Researcher: A lone histidine sits on a strand at the binding site of our target, the NTF2-related export protein from Blastocladiales. The binder is a nanobody.

The target sequence is MPKEAIRTVIDLAAGAADSFVTSYFKFMDEQRASLRSLYKETSNISWNGTAYAGPAYREFYLSLPATKHVIDAYDAHPVLASATPDGNCCFQIIVHGTVKFANEKHARRFTSTFLLAPTPEQANLHYIANECLRFV

The starting design is QVQLQESGGGLVQAGGSLRLSCKASGIISRFSRTTWYRQAPGKERELVALIYSSGRTRTVDSVKGRFTISRDNVQNTVYLEMNNLKPEDTAVYYCNAISNYFPIYYWGQGTQVTVSS

How do they meet?

Modeller: Structures and outcomes here are all predictions, with no measurements behind them. Numbering is sequential along each chain, not an antibody scheme. The binder's CDR3 backbone pairs with that histidine, target H126, and with target N124. Binder Y101 and F102 rest against target F27 and L38, binder R33 forms a salt bridge with target D11, and the framework lies along the same helix as D11.

Researcher: In the model, do R30S, S99A and Y105D together tighten or loosen the complex?

Modeller: They loosen the modelled complex greatly, leaving no reliable pose. Binder Y105 lay against target H126, S99 made a backbone hydrogen bond to target S19, and R30 had no steady partner. An aspartate near target D86 may be repelled, but no swap is isolated.

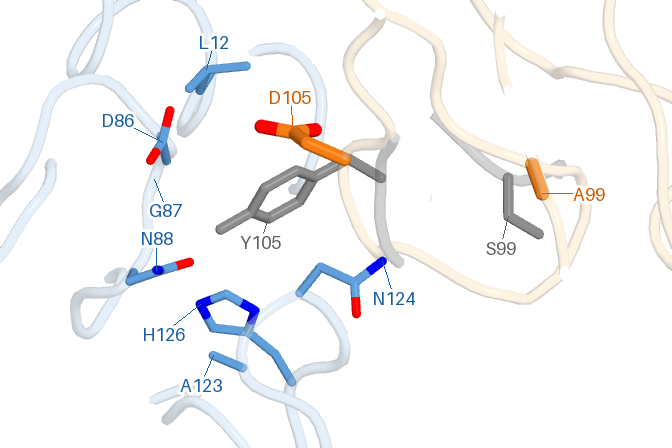
Y105D and S99A are laid onto the earlier pose, with old side chains gray, new ones orange and target residues, including D86, N124 and H126, blue. Dashes in these pictures mark polar contacts in a single prediction; the text follows the consensus of the predictions, so the two can differ.

Researcher: How do S32E, N96A, Y101Q and Y106F alter the way the binder recognises the target?

Modeller: Predicted recognition worsens sharply, and the binder cannot be placed with confidence. Y101Q removes the ring that met target F27. The other positions only grazed the target, though their swaps could contribute too.

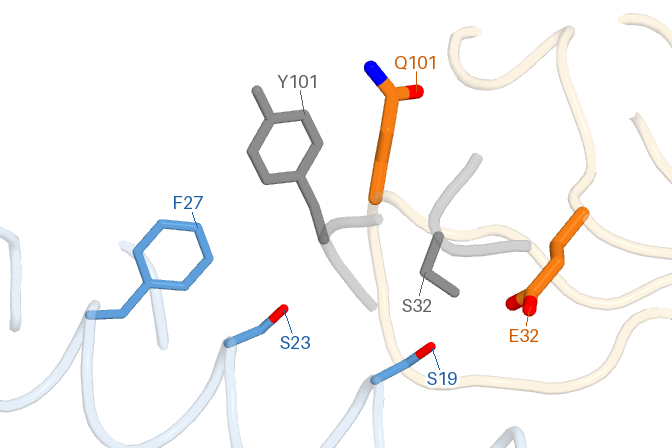
Y101Q and S32E are shown with target S19, S23 and F27.

Researcher: Is Y105T alone a stronger binder, a weaker binder, or no change?

Modeller: A much weaker binder, by prediction, with no dependable pose. Threonine could still make the backbone bonds to target N124, so this design probably relies on the tyrosine ring lying against target H126.

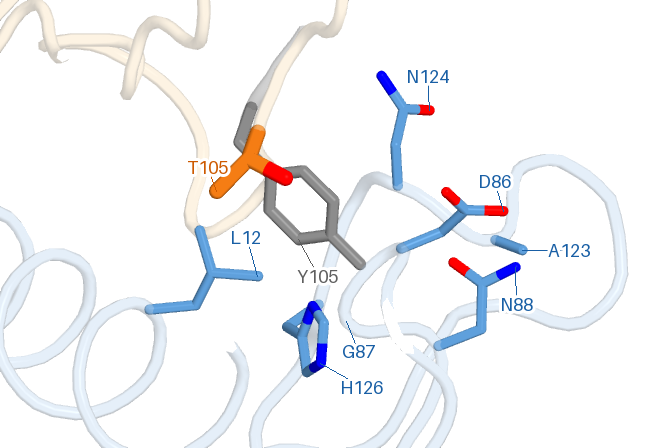
Y105T is laid onto the earlier pose near target D86, N124 and H126.

Researcher: Might the P103I variant be expected to bind more poorly?

Modeller: No, predicted binding is similar. Isoleucine keeps proline's packing against target L116 and H126 and its backbone bond to H126, and also reaches target A16 and F20. The added contact brings no clear gain, so the start remains the working design.

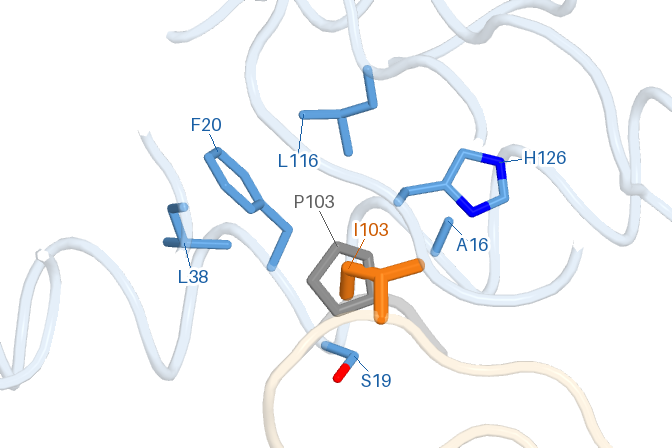
P103I is shown with target A16, F20, L116 and H126.

Researcher: Do R33M, S53K and Y101R tighten or loosen the complex?

Modeller: Neither; the modelled complex holds about as well, and the swaps are dropped. Binder M33 trades the salt bridge for packing against target D11, L12 and G15, R101 still meets target F27, and K53 finds no steady partner. Elsewhere, the hydrogen bond to target D11 passes from binder Y37 to Y52. Gains and losses may cancel.

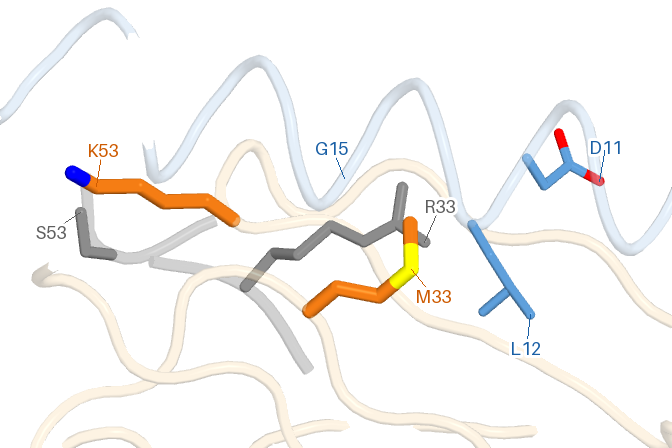
R33M and S53K are shown with target D11, L12 and G15.

Researcher: What do Y52H, Y101D and F102D do to recognition?

Modeller: It becomes far worse in the prediction, with no trustworthy pose. Binder Y52 only brushed target D18, but the other rings covered target F27 and L38. Burying charged aspartates against that hydrophobic surface is probably costly.

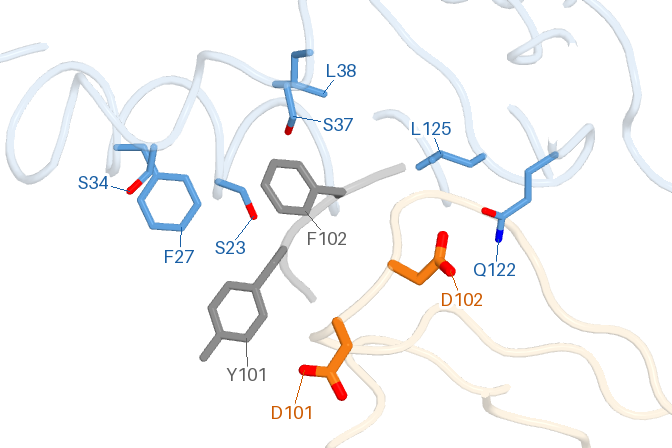
F102D and Y101D are laid onto the earlier pose near target S23, F27 and L38.

Researcher: Where does the variant with Y52L, S99L, N100K and Y105E belong: stronger, weaker or unchanged?

Modeller: Much weaker, as computed, and its placement is uncertain. It loses the ring against target H126 and puts larger side chains beside target S19. Either could hurt, and the swaps cannot be separated.

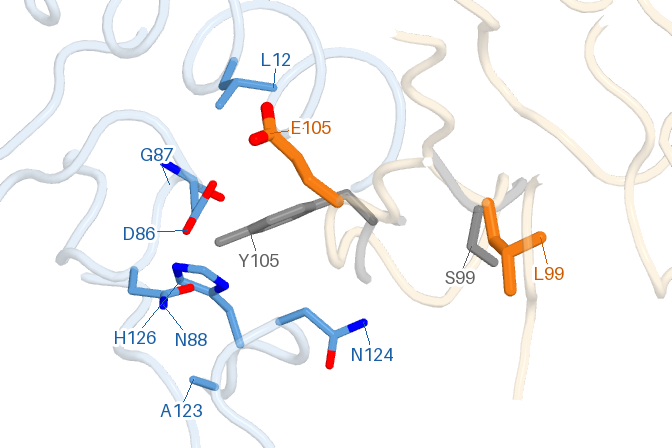
Y105E and S99L are laid onto the earlier pose, with target D86, N124 and H126 drawn.

Researcher: Should we expect poorer binding from I98Q, S99L, I104H and Y105N?

Modeller: Yes, far poorer binding is expected, and no convincing pose emerges. Binder I98 sat against target G15, I104 against target N124 and L125, and Y105 against target H126. More polar replacements plausibly undermine that packing.

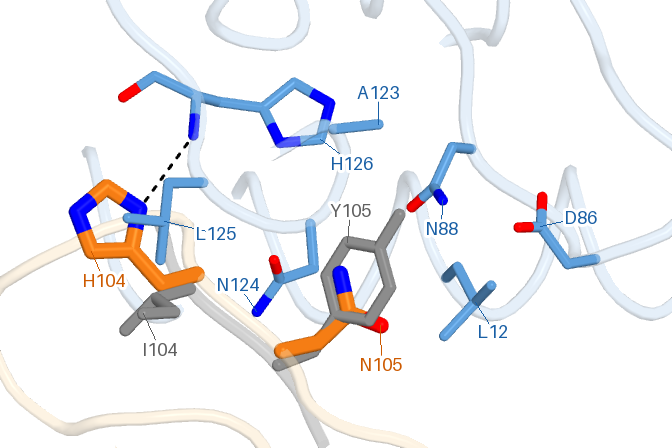
Y105N and I104H are shown with target N124, L125 and H126.

Researcher: Is the complex tighter or looser with Y101R, P103I and Y105T?

Modeller: Tighter in the model, and this becomes the working design. Binder R101 stays on target F27 but loses the backbone bond to target S23. Binder I103 adds target A16, S19 and F20, while T105 keeps its bonds to target N124 without packing against H126. Y105T was very harmful alone and P103I neutral, so context matters. Perhaps isoleucine anchors the loop enough to make the ring dispensable, though arginine may contribute.

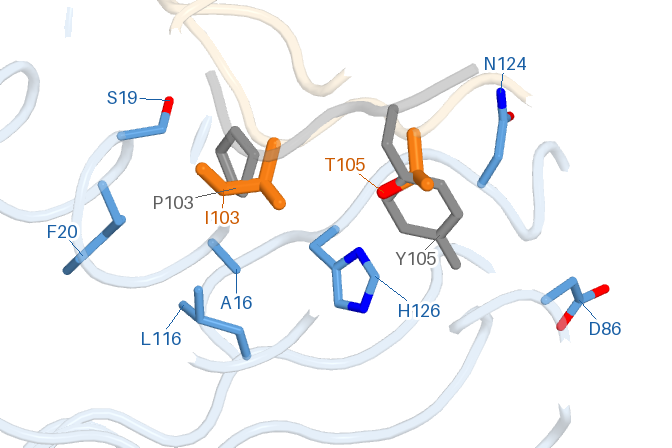
P103I and Y105T are shown with target A16, F20, N124 and H126.

Researcher: From there, how do R33M, S99T, R101P and Y106N alter recognition?

Modeller: Predicted recognition improves, and all four are carried forward. Binder R33 was by now touching only target G15, whereas M33 also covers target D11 and L12. Binder T99 keeps the bond to target S19, P101 meets target F27, and N106 gives up a faint contact. The pose shifts, and binder S32 gains a hydrogen bond to the backbone of target G15. No single swap can take the credit.

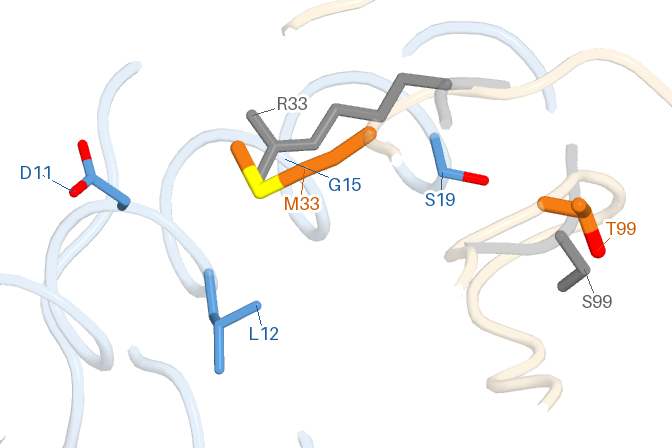
R33M and S99T are shown with target D11, L12, G15 and S19.

Researcher: Sort S32K, T99I and I104L, taken together: stronger, weaker or no change?

Modeller: A far weaker predicted binder, without a settled pose. Binder S32 fitted against target G15 and S19, where lysine may be too long. The other swaps alter residues touching target S19 and L125, so they could share the blame.

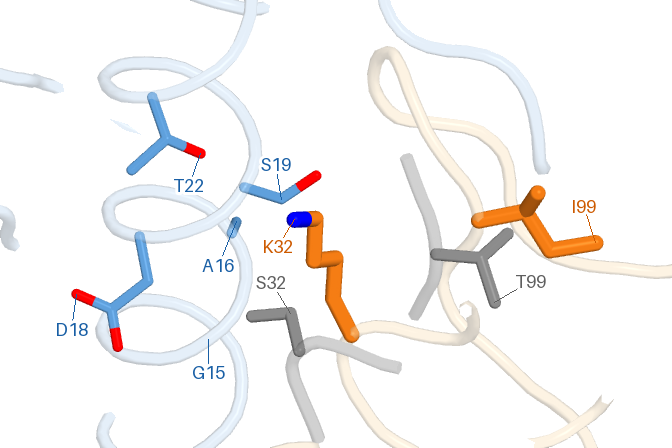
S32K and T99I are shown with target G15, D18 and S19.

Researcher: Might S32A alone bind more poorly?

Modeller: Yes, much poorer binding is expected. Alanine still touches target S19 but lacks the hydroxyl that bonded to the backbone of target G15. Binder I103 also loses its backbone bond to target H126, suggesting that this serine helps position the wider interface.

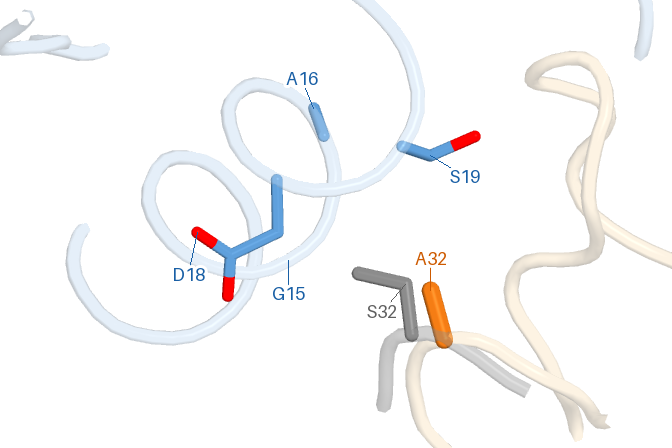
S32A is shown with target G15, D18 and S19.

Researcher: Does N100Y tighten or loosen the complex?

Modeller: It tightens the modelled complex and joins the working design. Asparagine hydrogen-bonded to target S19. Tyrosine instead lies across target S19 and T22 and bonds to target D18, while binder I103 gains contact with target F91. A broad ring with a polar tip seems to suit this helix face.

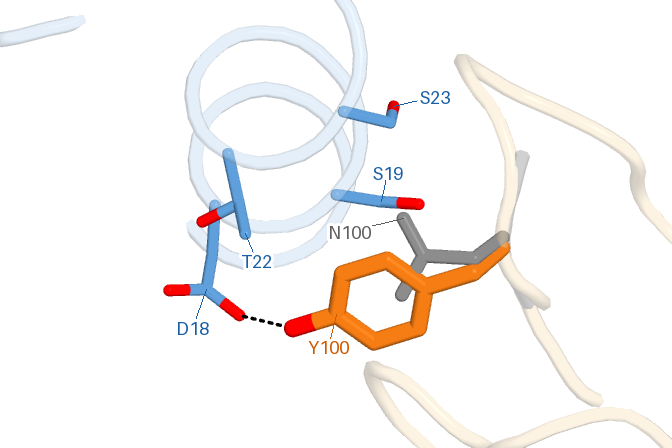
N100Y is shown with target D18, S19 and T22.

Researcher: How does recognition respond to I28K, R30E and Y100N?

Modeller: It worsens greatly in the model, which finds no reliable placement. The reversion removes the tyrosine's contacts with target D18 and T22. Binder I28 and R30 had no steady partners, so contacts don't explain any part their swaps play.

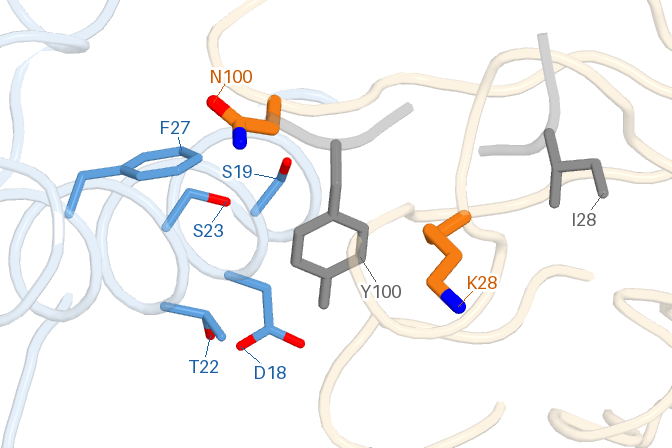
Y100N and I28K are shown with target D18, S19 and T22.

Researcher: Which bin takes P101R: stronger, weaker or no change?

Modeller: Weaker, by prediction. Arginine packs against target F27, which proline now only skims, but binder S32, S53 and Y100 all lose the hydrogen bonds they make to target D18 in the working design. Arginine was tolerated earlier, so proline's rigidity may matter for this particular loop arrangement.

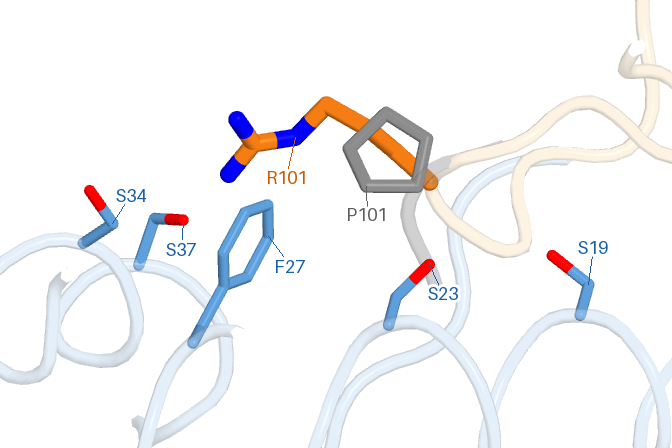
P101R is shown with target S19, S23 and F27.

Researcher: Would you expect T99G, Y100N and P101R to impair binding?

Modeller: Yes, a large loss is expected. Binder G99 retains the backbone bond to target S19, but N100 and R101 hardly reach the target, and the same bonds to target D18 disappear. Adding glycine while removing proline may also leave the loop too flexible.

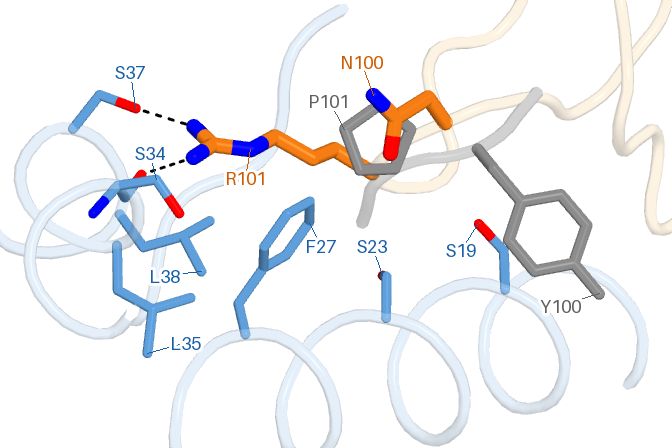
P101R and Y100N are shown with target S19, S23, S34 and S37.

Researcher: Do Y52R, F102I and I104M make the complex tighter or looser?

Modeller: Far looser, as computed. In the working design, binder F102 nestles among target F20, S23, Y24, F27, L35 and L38, while isoleucine there meets only target L125. Binder M104 keeps the contact with L125. Binder R52 trades a hydrogen bond to target D11 for a salt bridge with target D18, which loses its bonds to binder S32, S53 and Y100. Both the vacated pocket and the broken bonds probably count.

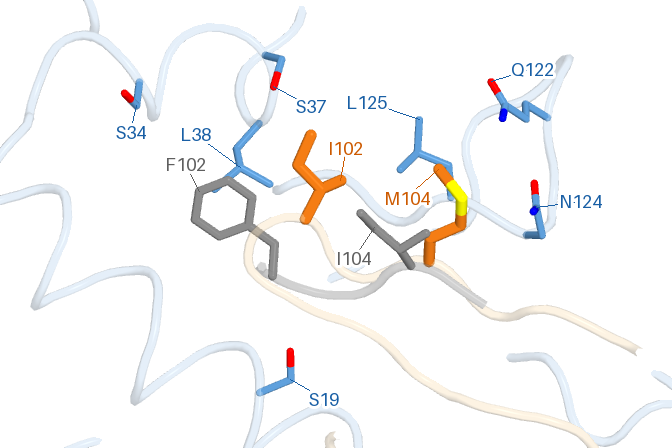
F102I and I104M are shown with target S19, L38 and L125.

Researcher: Which design comes out best overall?

Modeller: The one carrying R33M, S99T, N100Y, Y101P, P103I, Y105T and Y106N. It is predicted to bind far better than the start, with a confidently modelled interface.

Its sequence is QVQLQESGGGLVQAGGSLRLSCKASGIISRFSMTTWYRQAPGKERELVALIYSSGRTRTVDSVKGRFTISRDNVQNTVYLEMNNLKPEDTAVYYCNAITYPFIITNWGQGTQVTVSS

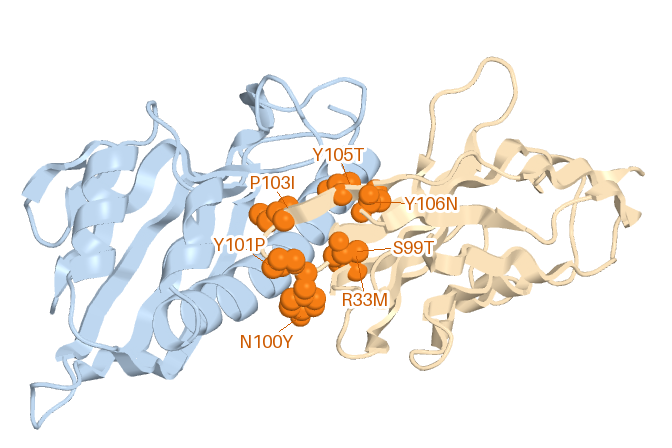
The whole final complex is shown with the target pale blue, the binder pale orange and side chains that differ from the start as orange spheres.

Researcher: What does this target want from a binder?

Modeller: The predictions favor a hydrophobic centre in CDR3, with aromatic F102 in the pocket around target F20, F27 and L38, and aliphatic I103 against target A16, F91 and L116. Backbone bonds from binder positions 103 and 105 fasten the loop to target H126 and N124, and proline at binder 101 may hold its shape.

Along the helix, they favor hydroxyl groups. Binder S32 bonds to the backbone of target G15 and joins binder S53 and Y100 around target D18. Target D11 takes packing from binder M33, a hydrogen bond from binder Y52 and a salt bridge from binder R58.

They argue against removing the hydroxyl at binder 32, putting acids on the hydrophobic patch, or making swaps that disturb the bonds to target D18. Losing the ring at binder 105 is tolerated here only alongside swaps at 101 and 103, so the predictions favor judging these loop positions together.